Interviewer: The target is UDP-N-acetylmuramate--L-alanine ligase from Bacillota, possibly a single domain of it, with this sequence: MEEGLGSFRGAGRRFEHKGSLNGAEVYDDYAHHPGELKALLSAARQMDYGRIICAFQPHTYTRTKALFNDFAQVLREPDLTLLAEIYAAREDNTIGISSGDLAREIPGSEYYPTLEAVTDRLRALARPGDLILTVGAGDIYTVGEALVK
The starting binder is a minibinder of 92 residues: SSEEAVAAALAKLSEEDRRKIEIIVNILHDTWGVSKNEIRAMILVAMEFYGKESEEEIKKRAREADEEGPLSEEDFDHFFASMLMQLKMLAQ

Predicted structure:
Amino acid sequence: MEEGLGSFRGAGRRFEHKGSLNGAEVYDDYAHHPGELKALLSAARQMDYGRIICAFQPHTYTRTKALFNDFAQVLREPDLTLLAEIYAAREDNTIGISSGDLAREIPGSEYYPTLEAVTDRLRALARPGDLILTVGAGDIYTVGEALVK
Amino acid sequence: SSEEAVAAALAKLSEEDRRKIEIIVNILHDTWGVSKNEIRAMILVAMEFYGKESEEEIKKRAREADEEGPLSEEDFDHFFASMLMQLKMLAQ
């Protein structure tokens, strides 16, 4: 029987190691609620990285609007936050909200309307000592995959 | 008592695993407001049954350990997901 904490290795999309890029380590996580983000980022800060870069894709327009202030607060915790456009998950954007609205409330953050643009930006940023997190319940995991091939 | 059972189970773990568990306990307590001893109990349930039962079955056991927890059913789902994620993060 596997004993201790080692039994938790292997769970997909829970802090899943995707590989390395230019000395940065790339992980994917399914977090999509501000409390989950808070827990993830707090634990990441306990790890021995020089810079935490979080590429976050909000999941649904409704959740993003309902929890807007909580997202804006927690997403200040990384050293750099990139915001991918909201994953609609079968919702119509009758609310008229965008990740660009979140980016305006998070000093130093960057908004990108496509996952390709997020990928390109992360390639340009990556350096030794970085932790790169691709985070969200939608298709942002494809960014992590593309970064490490 | 449940406190005594939790303490006894923790005493069987390596010092490194106990230290990592306390890091998780502190983060989850600060984030979600669940009592530290209940978080320890839930972690021990997860450690016992992970790989033996589905995550839903483990979640049900963990919810039973949180007898006076402050969380709604929806918030507990997010809490439990956070707990499993952190266990994986610190098991590295």
Everything we discuss, structures and outcomes alike, is computed by a structure prediction model and has not been tested in the lab. The first design combines p.Asp30Lys, p.His78Asp and p.Met89Lys. Do you classify it as affinity-enhancing, affinity-reducing or neutral?

Designer: Affinity-reducing, by a large predicted margin, so the start remains the best design so far. In the start, the binder's Met89, on its last helix, sits against the target's Phe15, Leu40, Ala43 and Ala44. His78, on the same helix, hydrogen-bonds to the target's Glu36, while Asp30 has no steady contact. The model finds no trustworthy pose for the variant. A likely reason is charge: lysine suits a greasy patch poorly, and aspartate would face an acidic Glu36. The three changes can't be separated.

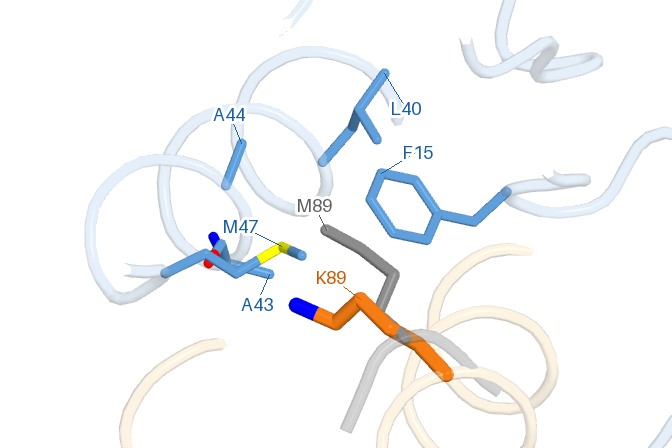
Close-up of p.Met89Lys near the target's Phe15, Leu40, Ala43, Ala44 and Met47, with the old side chain gray, the new one orange and target residues blue. Only one of the repeated predictions is pictured each time, with dashes for its possible hydrogen bonds; some don't hold up in repeat predictions, and the text doesn't count them.

Interviewer: Next, p.Ser82Asp with p.Leu87Ile, both on the last helix. Does the pair sacrifice binding strength?

Designer: Yes, a great deal of it is predicted to be lost, and the start stays in place. Ser82 only grazes the target's Gly35, Glu36 and Ala39, and Leu87 rests on Phe8. The variant's placement is too uncertain to read new contacts. Aspartate is bulkier than serine and adds a negative charge near Glu36, which may be the trouble, though the leucine change could contribute.

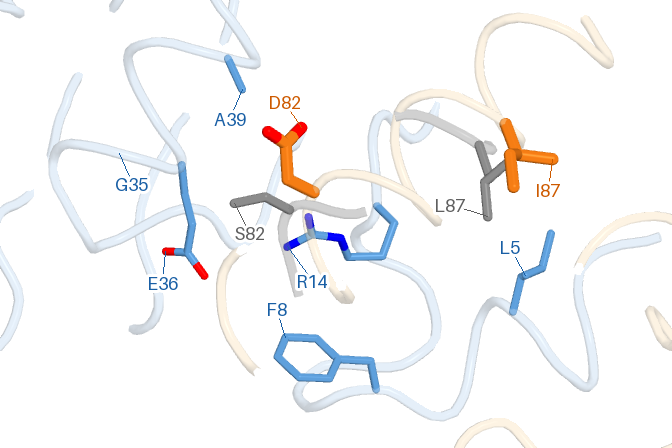
Close-up of p.Ser82Asp and p.Leu87Ile, with the target's Leu5, Phe8, Arg14, Gly35, Glu36 and Ala39.

Interviewer: Would you be able to tell me whether p.Thr31Val, on the second helix, and p.Ser72Asn, in a loop, damage the interface?

Designer: No, they likely benefit it: predicted binding is far better, and both changes are carried forward. The contacts don't explain why. Val31 touches the target's Gly35 and Lys38 just as Thr31 did, and residue 72 has no steady contact before or after. Valine is simply the less polar side chain at a spot where the threonine makes no recorded hydrogen bond.

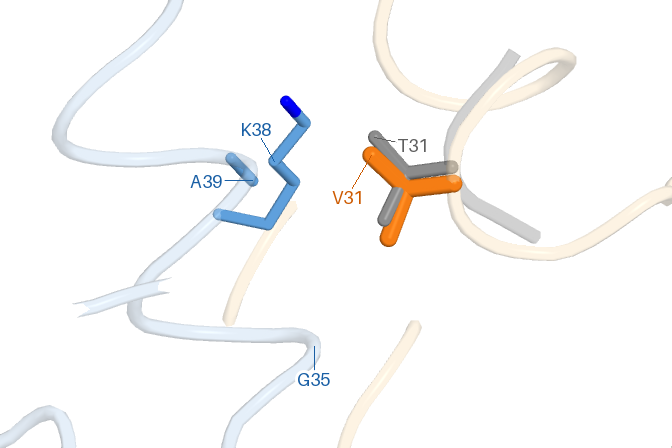
Close-up of p.Thr31Val beside the target's Gly35, Lys38 and Ala39.

Interviewer: On top of those, p.Asp30Glu, p.Leu90Phe and p.Ala91Gly. Do they help or hurt?

Designer: They help, again by a large predicted margin, and all three are kept. Leu90 barely meets the target's Leu5, whereas Phe90 lies against Ala43 and Met47. There is a cost next door: Ala91 loses its packing on Leu5 and the hydrogen bond from its backbone to Arg9, and Gly91 makes only light contact. Residue 30 stays free of steady contact. The larger, aromatic Phe90 plausibly pays for the loss, but the three were not tested apart.

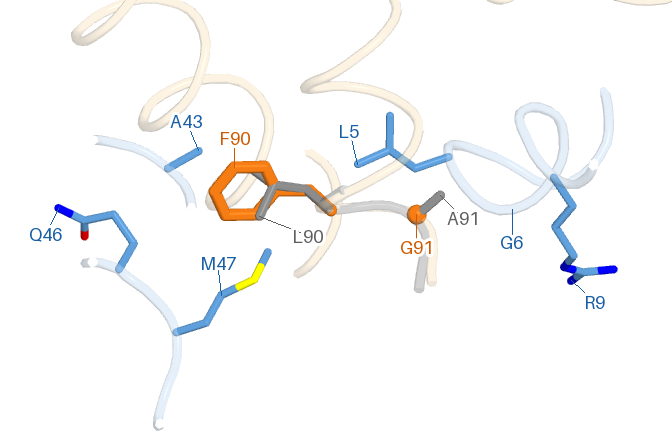
Close-up of p.Leu90Phe and p.Ala91Gly, with the target's Leu5, Gly6, Arg9, Ala43, Gln46 and Met47.

Interviewer: How does p.Asp17Phe look for binding when p.Phe90Leu comes with it?

Designer: Poor; predicted binding deteriorates sharply, and the best design so far is unchanged. Asp17, on the second helix, uses its side chain to hydrogen-bond to the backbone of the target's Leu5, and Phe90 covers Ala43 and Met47. No dependable pose emerges for the variant. Phenylalanine can't replace aspartate's hydrogen bond, and leucine offers less surface than Phe90, so either loss could matter.

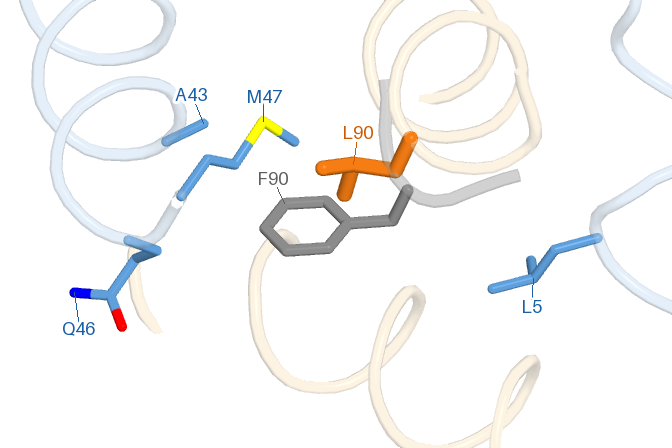
Close-up of p.Phe90Leu laid onto the earlier design's pose, with the target's Leu5, Ala43, Gln46 and Met47.

Interviewer: Briefly: p.Met85Lys plus p.Met89Leu, and binding?

Designer: Impaired, and heavily so in the prediction; neither is kept. Met85 packs against the target's Ala39 and Leu40, and Met89 against Phe15, Leu40, Ala43, Ala44 and Met47. The variant's pose is unreliable. Lysine brings a charge to a mostly nonpolar surface, which is the likelier problem, while leucine stays greasy but has a different shape. The pairing leaves their shares unknown.

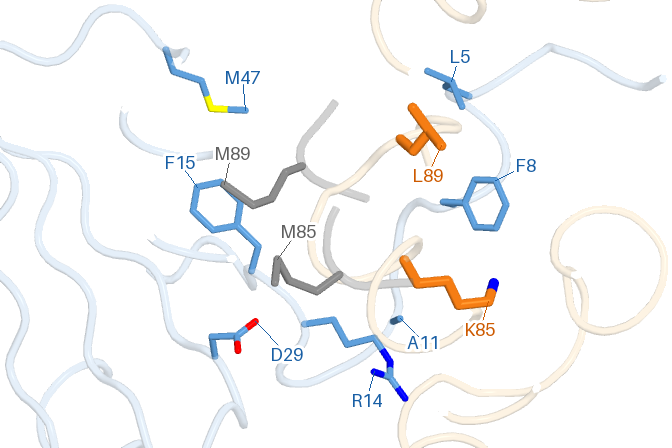
Close-up of p.Met85Lys and p.Met89Leu laid onto the earlier design's pose, with the target's Leu5, Phe8, Ala11, Arg14, Phe15, Asp29 and Met47.

Interviewer: Then p.Ile27Val and p.Lys88Tyr. Affinity-enhancing, affinity-reducing or neutral?

Designer: Affinity-reducing, with a far worse prediction, so both are dropped. Ile27, on the second helix, fills space against the target's Ala39, Ser42 and Ala43. Lys88, on the last helix, hydrogen-bonds through its side chain to the backbone of Arg14. The model can't place the variant with confidence. Valine is slightly smaller than isoleucine, and tyrosine gives up lysine's charge and flexible reach; either might be responsible.

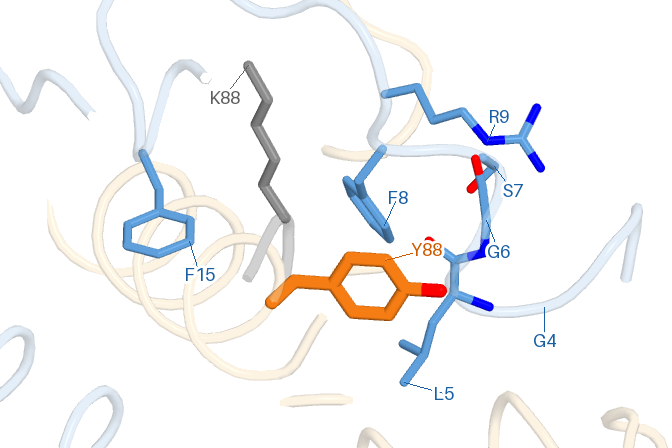
Close-up of p.Lys88Tyr laid onto the earlier design's pose, with the target's Gly4, Leu5, Gly6, Ser7, Phe8, Arg9 and Phe15.

Interviewer: A single change now, p.Trp32Phe on the second helix. Does it sacrifice binding strength?

Designer: Yes, very much so by prediction, and Trp32 stays. It packs on the target's His33, Gly35 and Glu36, and once it is replaced the model no longer settles on a believable pose. Phenylalanine is still aromatic, so aromaticity alone seems not to be enough; the tryptophan's greater size probably counts.

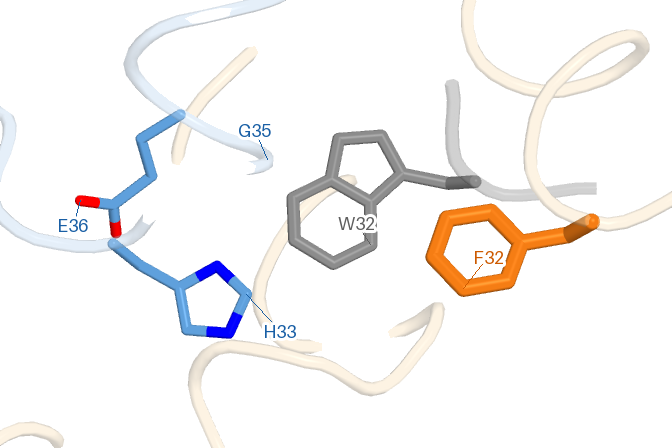
Close-up of p.Trp32Phe laid onto the earlier design's pose, with the target's His33, Gly35 and Glu36.

Interviewer: Can you tell me whether p.Glu38Asp, on the third helix, damages the interface?

Designer: It does: binding likely suffers badly, and the change is discarded. Glu38 has no steady contact, but Asp38 packs on the target's Leu67 and lies close to Asp70, another acid. Elsewhere, Asp17 loses its hydrogen bond to the backbone of Leu5, Ile21 its packing on Leu5, and Trp32 its packing on Glu36. Repulsion between the two acids may contribute, together with those losses.

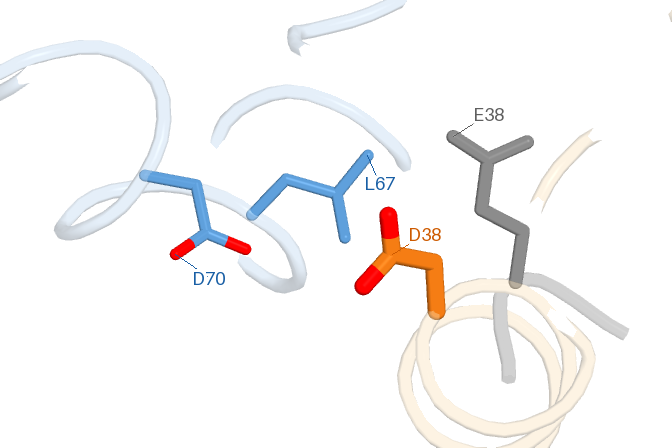
Close-up of p.Glu38Asp, with the old binder laid onto the new pose and the target's Leu67 and Asp70 shown.

Interviewer: And p.Gln86Ala, on the last helix: does it help or hurt?

Designer: It helps; predicted binding is plainly better, and Ala86 joins the best design so far. That happens even though Gln86 gives up a side-chain hydrogen bond to the backbone of the target's Ala39 and its packing on Ala43. In exchange, Val31 now packs on Ala39 and Gln92 hydrogen-bonds to Tyr27, though Met89 loses Leu40. Perhaps the smaller alanine lets its neighbors settle better.

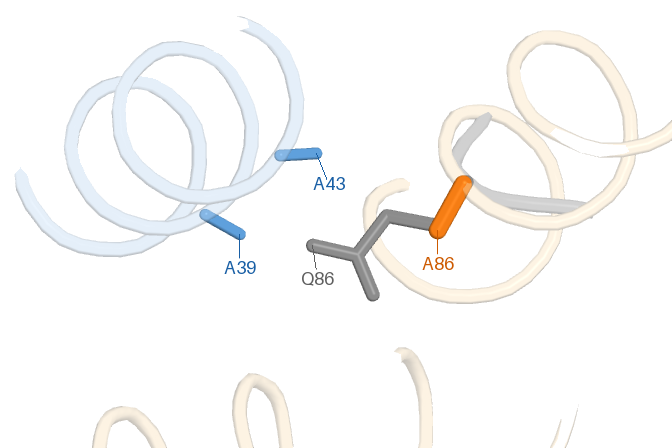
Close-up of p.Gln86Ala beside the target's Ala39 and Ala43.

Interviewer: Back to position 82, with p.Ser82Gln by itself. How does it look for binding?

Designer: Poor, with a steep predicted drop, so Ser82 remains. Gln82 actually gains packing on the target's Glu36 and Ala39, but Trp32 loses His33 and Met85 loses Ala39. Glutamine is uncharged, so charge can't be the whole story at this position. Its bulk may be crowding out better contacts.

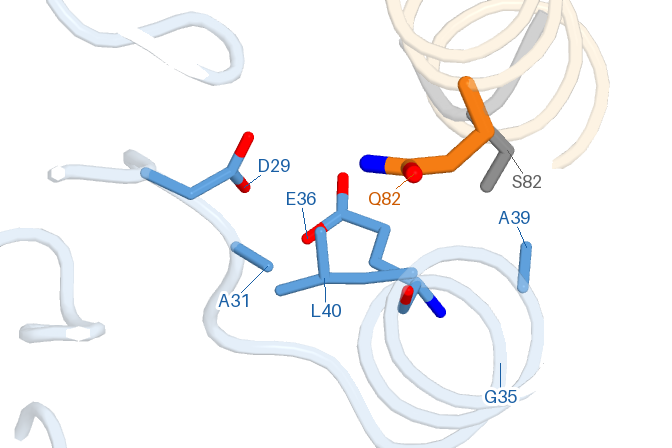
Close-up of p.Ser82Gln, with the target's Asp29, Ala31, Gly35, Glu36, Ala39 and Leu40.

Interviewer: Briefly: p.His78Ser with p.Ala81Gln, and binding?

Designer: No real effect is predicted, so neither is carried forward. Ser78 keeps the hydrogen bond to the target's Glu36 but loses His33, while Gln81 gains a hydrogen bond to Arg14. Against that, Tyr50 loses Ser7, and Lys88 loses its contacts with Ala11. The gains and losses may roughly cancel.

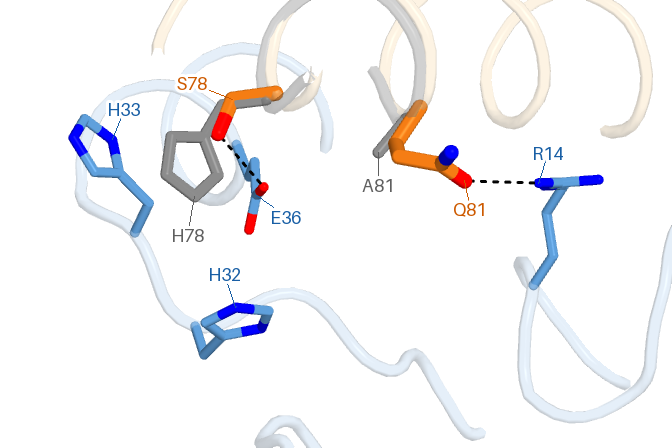
Close-up of p.His78Ser and p.Ala81Gln, with the target's Arg14, His32, His33 and Glu36.

Interviewer: Is p.Ser82Glu affinity-enhancing, affinity-reducing or neutral?

Designer: Affinity-reducing, and strongly so in the prediction; serine stays again. Glu82 packs on the target's Glu36 and Ala39 but brings its negative charge close to Asp29 and Glu36. Val31 loses Ala39, and Trp32 loses both His33 and Glu36. Bulk is a plausible common problem with glutamine here, with repulsion added.

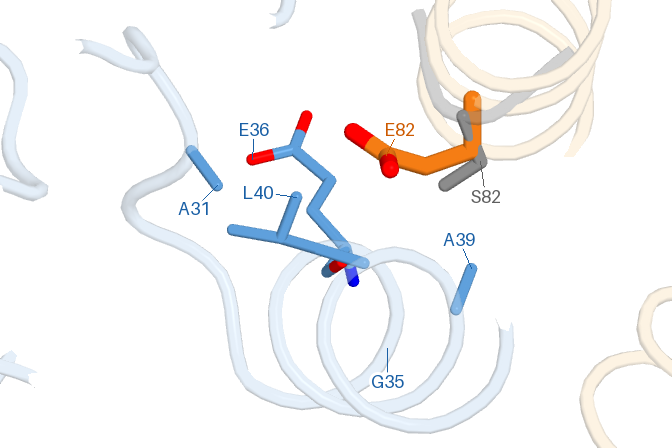
Close-up of p.Ser82Glu, with the target's Ala31, Gly35, Glu36, Ala39 and Leu40.

Interviewer: Does p.Ala46Phe on the third helix, paired with p.Tyr50Gln in the loop after it, sacrifice strength?

Designer: No, strength is predicted to be about the same, and the best design so far stands. Phe46 packs on the target's Phe8, as Ala46 did. Gln50 keeps Phe8 and adds a side-chain hydrogen bond to the backbone of Arg9, but gives up Ser7 and Ala11. Met47 also loses Phe8, and Lys88 loses Ala11. New contacts seem to offset lost ones.

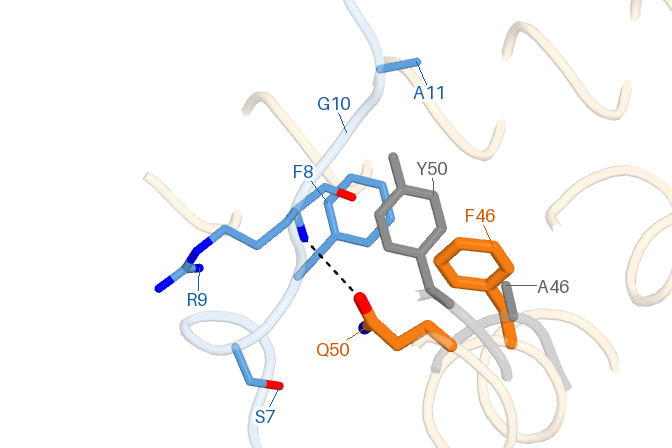
Close-up of p.Ala46Phe and p.Tyr50Gln, with the target's Ser7, Phe8, Arg9, Gly10 and Ala11.

Interviewer: Would p.Tyr50Asp, p.Ala81Gln and p.Gln92Ser together damage the interface?

Designer: Yes, binding likely suffers greatly, and none is retained. Tyr50 packs on the target's Ser7, Phe8 and Ala11, and Gln92, at the chain's end, hydrogen-bonds to Tyr27 and to the backbone of Phe15. The variant has no pose worth interpreting. Aspartate lacks tyrosine's aromatic surface and serine is shorter than glutamine, but the blame can't be divided.

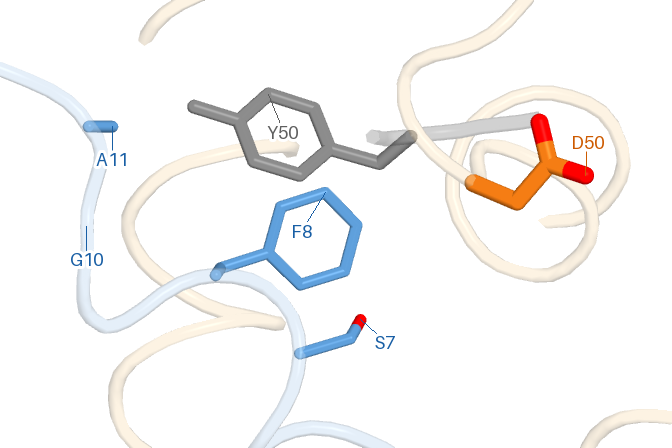
Close-up of p.Tyr50Asp laid onto the earlier design's pose, with the target's Ser7, Phe8, Gly10 and Ala11.

Interviewer: What about p.Tyr50Phe, p.Glu55Leu and p.Met89Glu: help or hurt?

Designer: They hurt, with a far worse prediction, and the best design so far is kept. Glu55, on the fourth helix, forms a salt bridge with the target's Arg14, which leucine cannot make. Met89 sits among Phe15, Ala43, Ala44 and Met47, where glutamate's charge looks out of place. The resulting pose is again unreliable, and the three effects remain tangled.

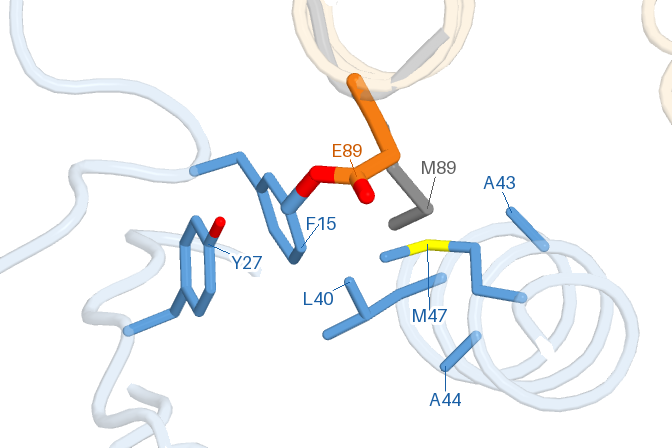
Close-up of p.Met89Glu, with the target's Phe15, Tyr27, Leu40, Ala43, Ala44 and Met47.

Interviewer: So where does this end up, and what does the target want from a binder?

Designer: The overall best is the design with Glu30, Val31, Asn72, Ala86, Phe90 and Gly91, predicted to bind far better than the start: SSEEAVAAALAKLSEEDRRKIEIIVNILHEVWGVSKNEIRAMILVAMEFYGKESEEEIKKRAREADEEGPLNEEDFDHFFASMLMALKMFGQ

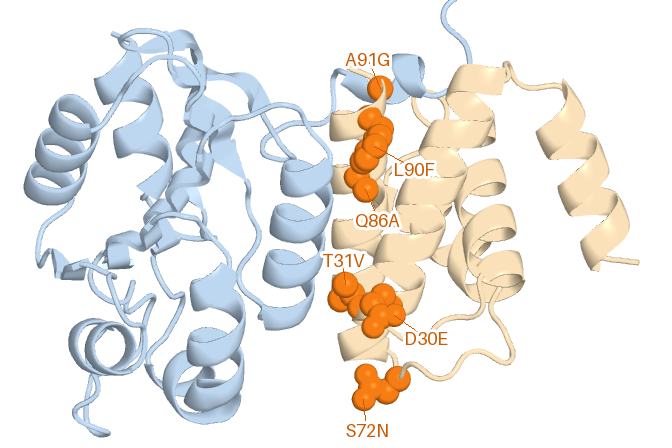
The whole final complex, with the target pale blue, the binder pale orange and the side chains that differ from the start as orange spheres.

Designer: The predictions favor a greasy face on the last helix, with Met85, Met89 and Phe90 against the target's Ala39, Leu40, Ala43 and Met47. Lysine, leucine and glutamate at 89 all appear in failed designs, though always in company. On the second helix, Ile27 and Val31 extend that nonpolar contact, and Trp32 has the clearest case: even phenylalanine fails there alone.

Around this core, polar side chains have specific partners: Asp17 with the backbone of Leu5, Glu55 with Arg14, Lys88 with the backbones of Ala11 and Arg14, and Gln92 with Tyr27 and the backbone of Phe15. Keeping them is sensible, although each was replaced only alongside other changes.

Position 82 favors small serine, since glutamine and glutamate each fail alone. Position 86 favors alanine, even at the cost of a hydrogen bond. Glu38 is best left alone despite having no steady contact. Positions 46, 50, 78 and 81 tolerate some paired changes, but that is no license for any side chain. Above all, avoid bulk at 82, new acids near the target's Glu36, and charges in the greasy patch.